Substitutions in a minibinder against a Salmonella Ead/Ea22-like protein

A tryptophan marked one end of the modelled binding site on the target, an Ead/Ea22-like family protein from Salmonella enterica. From there, a helical surface rich in leucine, alanine and valine ran between charged side chains toward a tyrosine. The starting design, a 67-residue minibinder, laid two helices along this surface. All structures and outcomes here were predicted, and none was measured.

Target sequence: MSNEHVNQYAERDAMQLDKDGGYYSRHIQAMTREGLHSKGDIAAELAWRDQQIEQLREKLKQAEEKNLRLLGFVDSYDWQRQRLHQAAEKVIAWNRQEAKDRYGDADKAESWACVRELRDAIKFCEQKETSND

Starting binder sequence: EEEDEEDEAEELMESIMKLFSSLFKWLISLLKRRARDDDDDDDDDEIEKKIRYLYVILFKLYKFLLQ

Each design was made from the parent, meaning the best design up to that point, and all substitutions were in the binder.

(1) L23F enlarged a leucine in the binder's first helix that lay among target Leu84, Ala87, Ala88, Val91 and Leu118. The design was predicted to bind far more weakly and was discarded. It could not be placed reliably on the target, so its contacts were unknown. The hydrophobic pocket probably had room for leucine but not for a rigid aromatic ring.

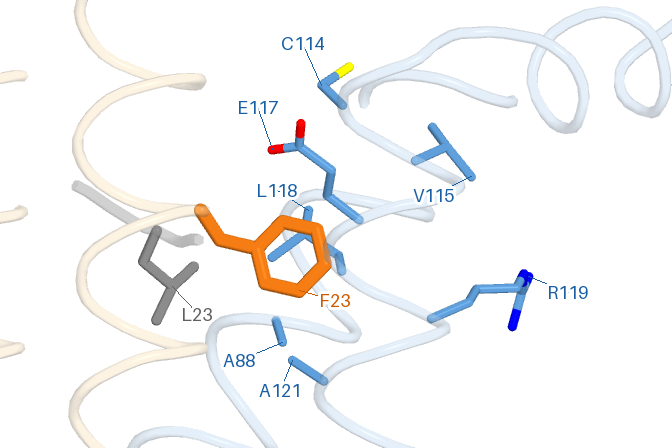
L23F is superimposed on the parent's pose near target Ala88 and Leu118, with the old side chain gray, the new one orange and target residues blue. Only one of the repeated predictions is pictured each time, with dashes for its possible hydrogen bonds; the description keeps to bonds found in a majority of the models.

(2) E6R, R33K and L61T were made together. Binder Glu6 had formed a salt bridge with target Lys66 and touched Leu70, binder Arg33 had paired with target Glu98, and binder Leu61 had rested on target Gln80 and Leu84. The combination was computed to be strongly unfavorable, and the parent was kept. No dependable complex emerged. Charge reversal beside Lys66 and reduced hydrophobic coverage of Leu84 were plausible causes, but the effects could not be separated.

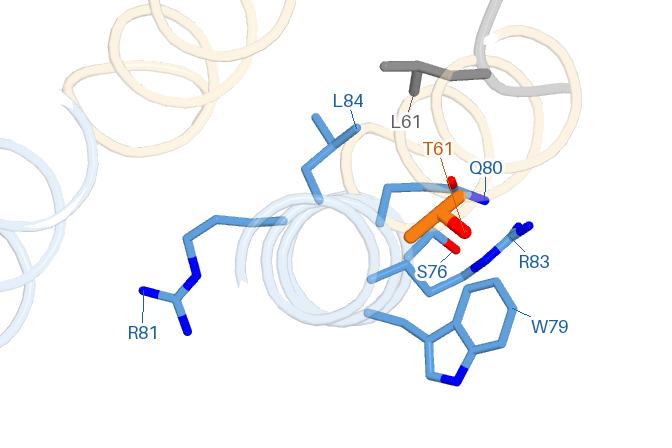
L61T is overlaid on the parent's pose beside target Gln80, Arg83 and Leu84.

(3) S22Y replaced a small serine in contact with target Leu118. This design was expected to be a weaker binder and was set aside. The tyrosine still met Leu118 and also reached target Glu117 and Ala121, so lost contacts did not explain the result. Its bulk may have been hard to accommodate between closely spaced helices.

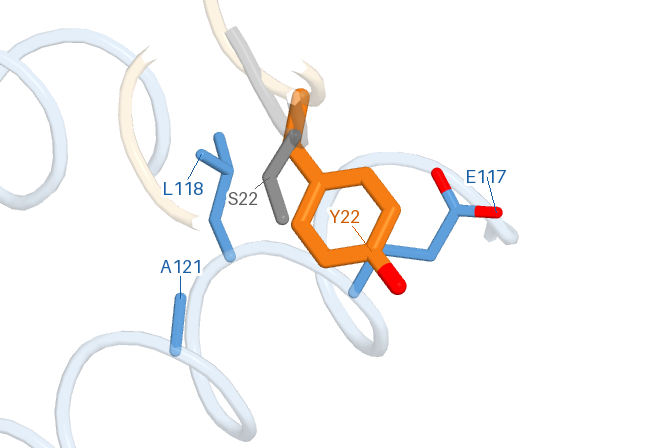
S22Y is shown with target Glu117, Leu118 and Ala121.

(4) I16N put a polar amide in place of an isoleucine lying against target Tyr77, Arg81 and Leu84. Weaker binding was predicted, and the parent stood. Asparagine stayed near Arg81 and Leu84 and hydrogen-bonded to the Tyr77 backbone, while binder Leu12 and Ser15 lost contact with Arg81. The new bond apparently did not repay the cost of burying a polar group where a hydrophobic one had been.

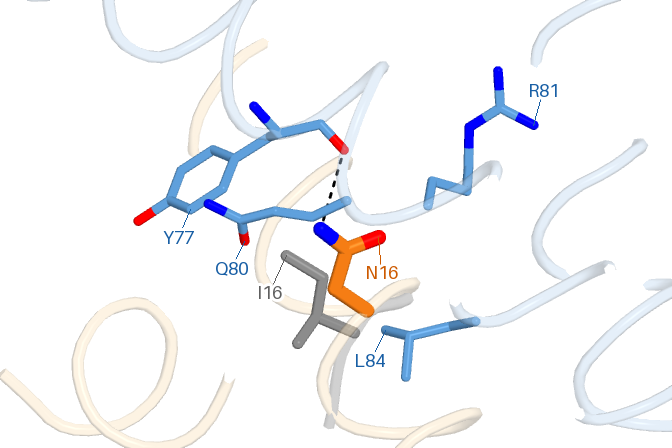
I16N is shown among target Tyr77, Gln80, Arg81 and Leu84.

(5) S15M lengthened a side chain that had touched target Arg81 and Cys125. The design was predicted to bind more tightly and became the parent. Methionine kept both contacts and extended to target Phe124 and Lys128, suggesting that its flexible, nonpolar chain filled space that serine had left open. Nearby, binder Glu11 traded its contact with Lys128 for a hydrogen bond to target Asn132, and binder Ser22 gained one to the backbone of target Glu117.

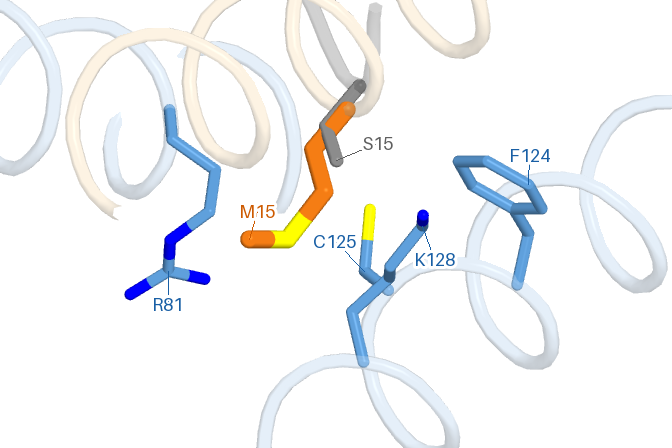
S15M appears with target Arg81, Phe124, Cys125 and Lys128.

(6) E5L, K18Y and W26F all lay in the first helix. Binder Glu5 had contacted target Leu70 and Leu71, binder Lys18 had lain on target Ala121 and Phe124, and binder Trp26 had met target Val91, Trp94 and Cys114. The set was computed to be favorable, and all three were carried forward with S15M. Each position kept its partners, with Tyr18 adding target Asp120 and Phe26 adding target Asn95. Leucine may have better matched its nonpolar neighbors, tyrosine may have offered Phe124 an aromatic partner, and phenylalanine may have fitted more easily beside Trp94. None could be credited individually.

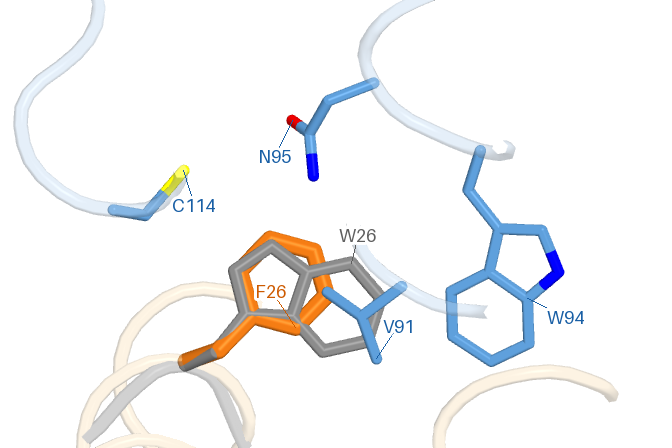
W26F is shown against target Val91, Trp94, Asn95 and Cys114.

(7) E3L, E8I and I16M were combined. Binder Glu3 had made no persistent contact, Glu8 had touched target Val74, and binder Ile16 had sat against target Tyr77, Arg81 and Leu84. Predicted binding was essentially unchanged, so the parent was retained. Leu3 remained free, Ile8 stayed on Val74, and Met16 added target Gln80 to the earlier contacts. Together with I16N, this suggested that hydrophobic character mattered more than exact shape at position 16, although offsetting effects were possible.

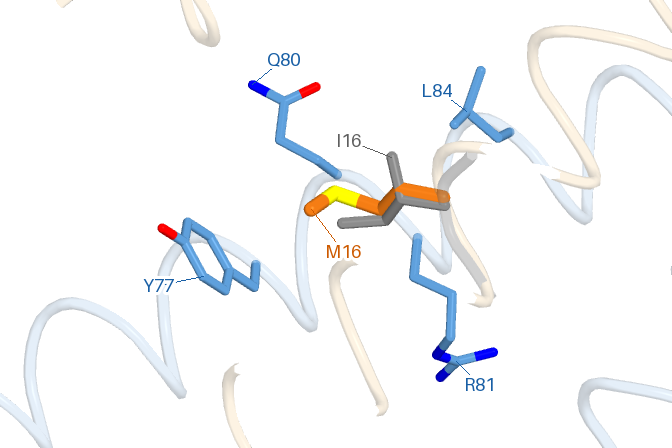
I16M is drawn with target Tyr77, Gln80, Arg81 and Leu84.

(8) S22A removed the hydroxyl from the serine next to target Leu118. The substitution was computed to be neutral and was not adopted. Alanine touched target Glu117 as well as Leu118. Given the earlier result with tyrosine, small size seemed more important here than the ability to form a hydrogen bond.

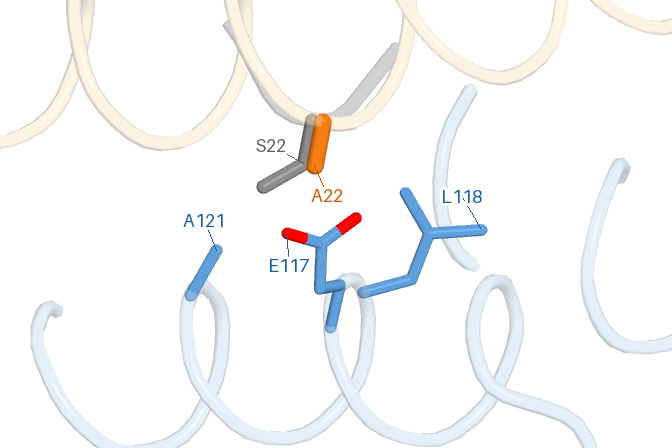
S22A is shown beside target Glu117, Leu118 and Ala121.

(9) E2N, E11K and R36A altered three charged residues. Binder Glu2 had leaned on target Lys66, binder Glu11 had touched target Lys128 and hydrogen-bonded to Asn132, and binder Arg36 had lacked a regular partner. The design was expected to bind about as well as the parent, which stayed in place. Asn2 only grazed target Asn67 and Leu70, Lys11 hydrogen-bonded to the Lys128 backbone, and Ala36 formed no lasting contact. These peripheral polar interactions appeared to be readily exchanged.

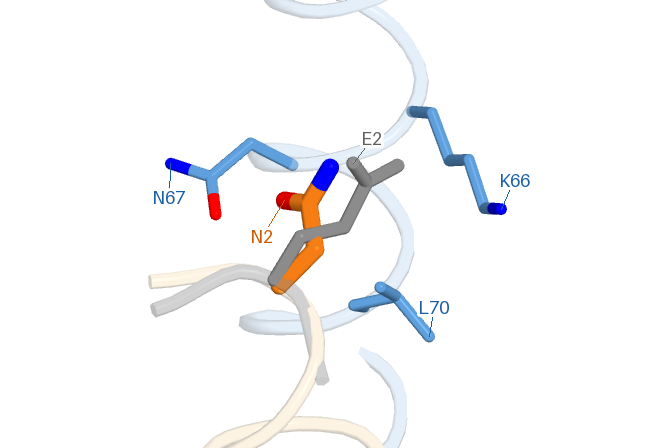
E2N appears near target Lys66, Asn67 and Leu70.

(10) Y53F took the hydroxyl off a tyrosine in the second helix that lay against target Ala87, Lys90 and Trp94. Little change in binding was predicted, and tyrosine was kept. Phenylalanine met the same residues, implying that the ring supplied the useful contact.

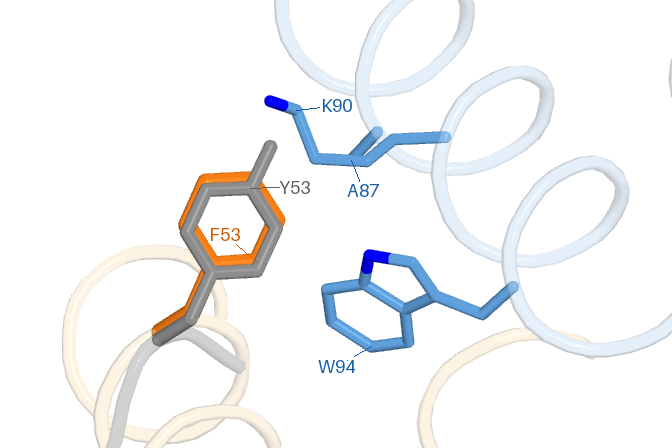
Y53F is shown with target Ala87, Lys90 and Trp94.

(11) K60E reversed the charge of a lysine with no consistent contact in the parent, although it had been close to target Arg83 in the starting design. The computed effect was negligible, and the substitution was dropped. Glutamate only brushed Arg83, probably too loosely for the opposite charges to contribute much.

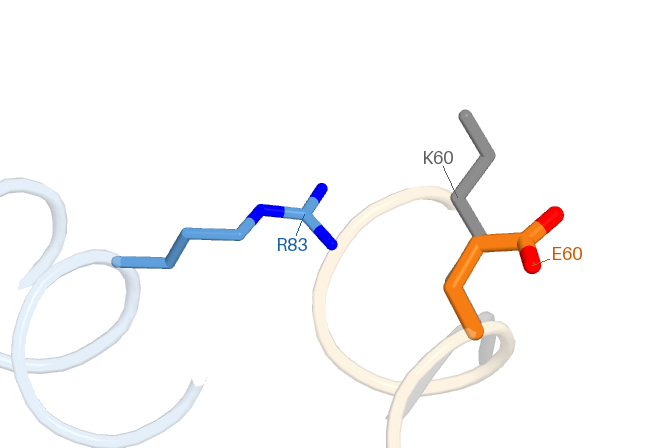
K60E is drawn with target Arg83.

(12) Y18A, L19D and F26Y changed the middle of the first helix. Binder Tyr18 had covered target Asp120, Ala121 and Phe124, and binder Leu19 had nestled among target Leu84, His85, Ala121 and Cys125. Binder Phe26 had contacted target Val91, Trp94, Asn95 and Cys114. The result was expected to be a much weaker binder and was rejected. Its position on the target was too uncertain to assign contacts. A carboxylate in the largely nonpolar pocket of Leu19 was a likely cause, though the lost ring at 18 or the added hydroxyl at 26 could have contributed.

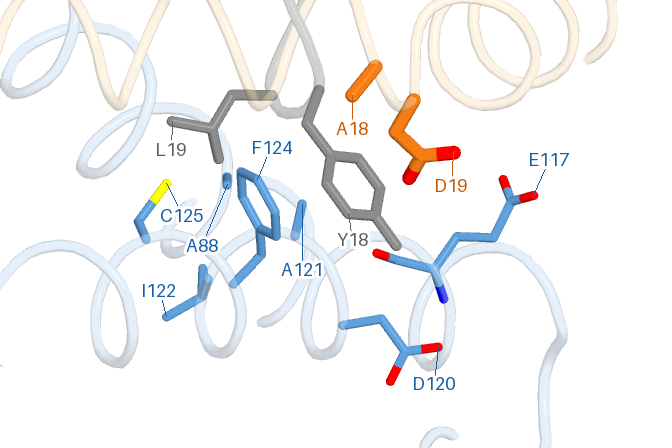
L19D and Y18A are superimposed on the parent's pose near target Asp120, Ala121, Phe124 and Cys125.

(13) D37I replaced a loop aspartate that made no sustained contact with the target. The design was predicted to bind much like the parent and was not taken further. Isoleucine did not engage the target either, so its hydrophobic surface presumably had nothing to cover.

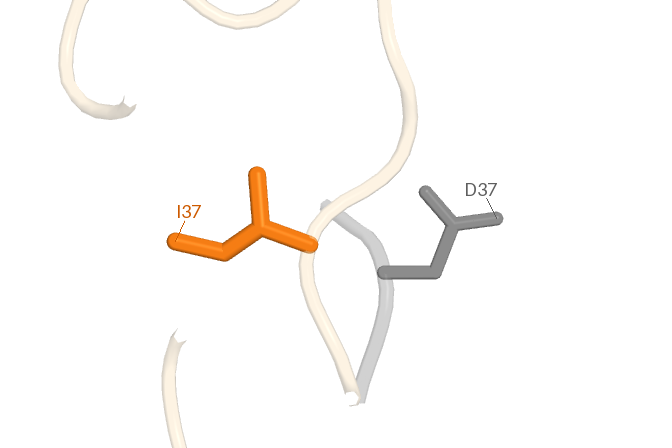
D37I is shown with no target residue near enough to be drawn.

(14) L19K, L23P and L54I replaced three binder leucines. The first had touched target Leu84, His85, Ala121 and Cys125, the second Leu84, Ala87, Ala88, Val91 and Leu118, and the third Val91 and Trp94. These substitutions were computed to be highly unfavorable, leaving the parent unchanged. No trustworthy binding arrangement was found. Lysine would have brought charge into a nonpolar pocket, and proline, which lacks a backbone amide hydrogen, could have distorted the helix. The effect of the more conservative L54I was unresolved.

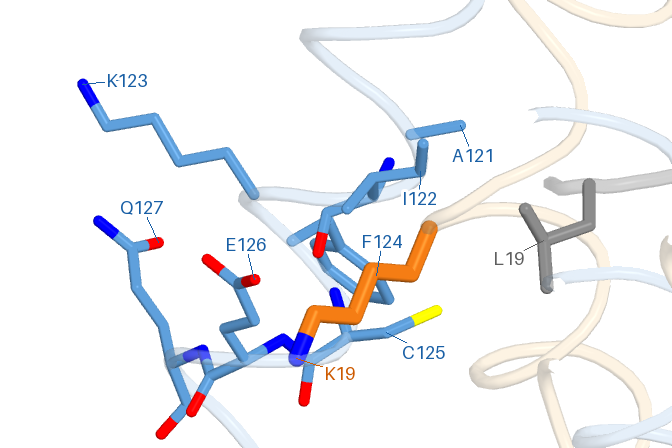
L19K is overlaid on the parent's pose beside target Ala121, Ile122 and Cys125.

(15) L5Y, L19P and F26V were introduced together. Binder Leu5 had rested on target Leu70 and Leu71, while binder Leu19 and Phe26 had the contacts described for design 12. Far weaker binding was predicted, and the design was discarded. Tyr5 touched target Asn67 and Leu70 but not Leu71, Pro19 lost target His85, and Val26 retained only target Val91. Binder Met15 also lost contact with target Phe124. Helix distortion by proline and the short reach of valine may both have loosened the interface, though neither was tested alone.

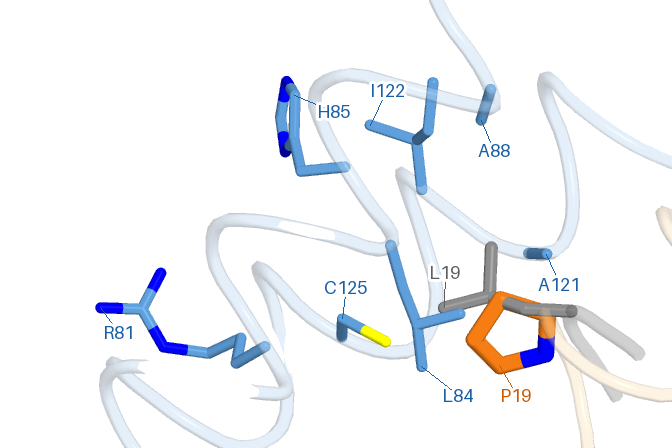
L19P is shown among target Leu84, His85, Ala121 and Cys125.

(16) E8K reversed the charge of the glutamate beside target Val74. It was computed to make no appreciable difference, and the parent was kept. Lysine touched Val74 just as glutamate and isoleucine had, suggesting that this contact was largely indifferent to charge.

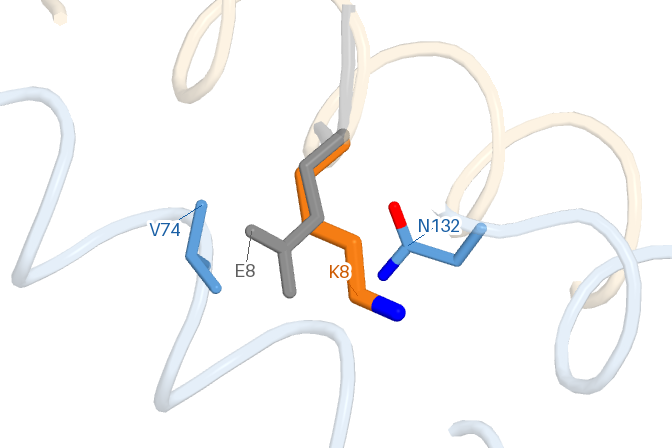
E8K appears with target Val74 and Asn132.

The best design overall was design 6, which carried E5L, S15M, K18Y and W26F. It was predicted to bind more tightly than the starting design, and its interface was modelled with confidence.

Final binder sequence: EEEDLEDEAEELMEMIMYLFSSLFKFLISLLKRRARDDDDDDDDDEIEKKIRYLYVILFKLYKFLLQ

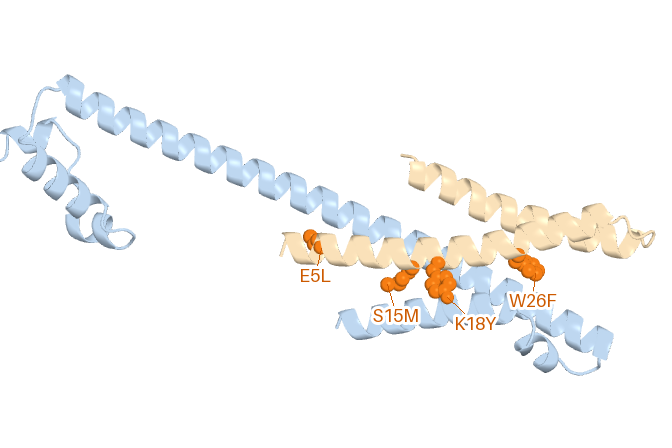
The final complex is shown with the target pale blue, the binder pale orange and the side chains that differ from the start as orange spheres.

The predictions favored an unbroken first helix that presented nonpolar side chains of suitable size to the target surface around Leu84, Val91, Leu118 and Cys125. Binder Leu19 and Leu23 formed the center, flanked by isoleucine or methionine at 16 and a small serine or alanine at 22. Methionine at 15 gave the only gain traced to a single substitution, while Leu5, Tyr18 and Phe26 were favored as a group. On the second helix, an aromatic ring at 53 and Leu54 met target Trp94, and binder Leu61 and Phe64 covered the region around target Gln80.

The predictions disfavored aromatic bulk at binder positions 22 and 23 and a polar amide at 16. Combinations that put charge at 19 or proline at 19 or 23 fared very poorly, as did the one that altered Leu61 along with the salt-bridging Glu6 and Arg33. Changes at peripheral positions such as 8, 37 and 60 were tolerated but brought no predicted gain.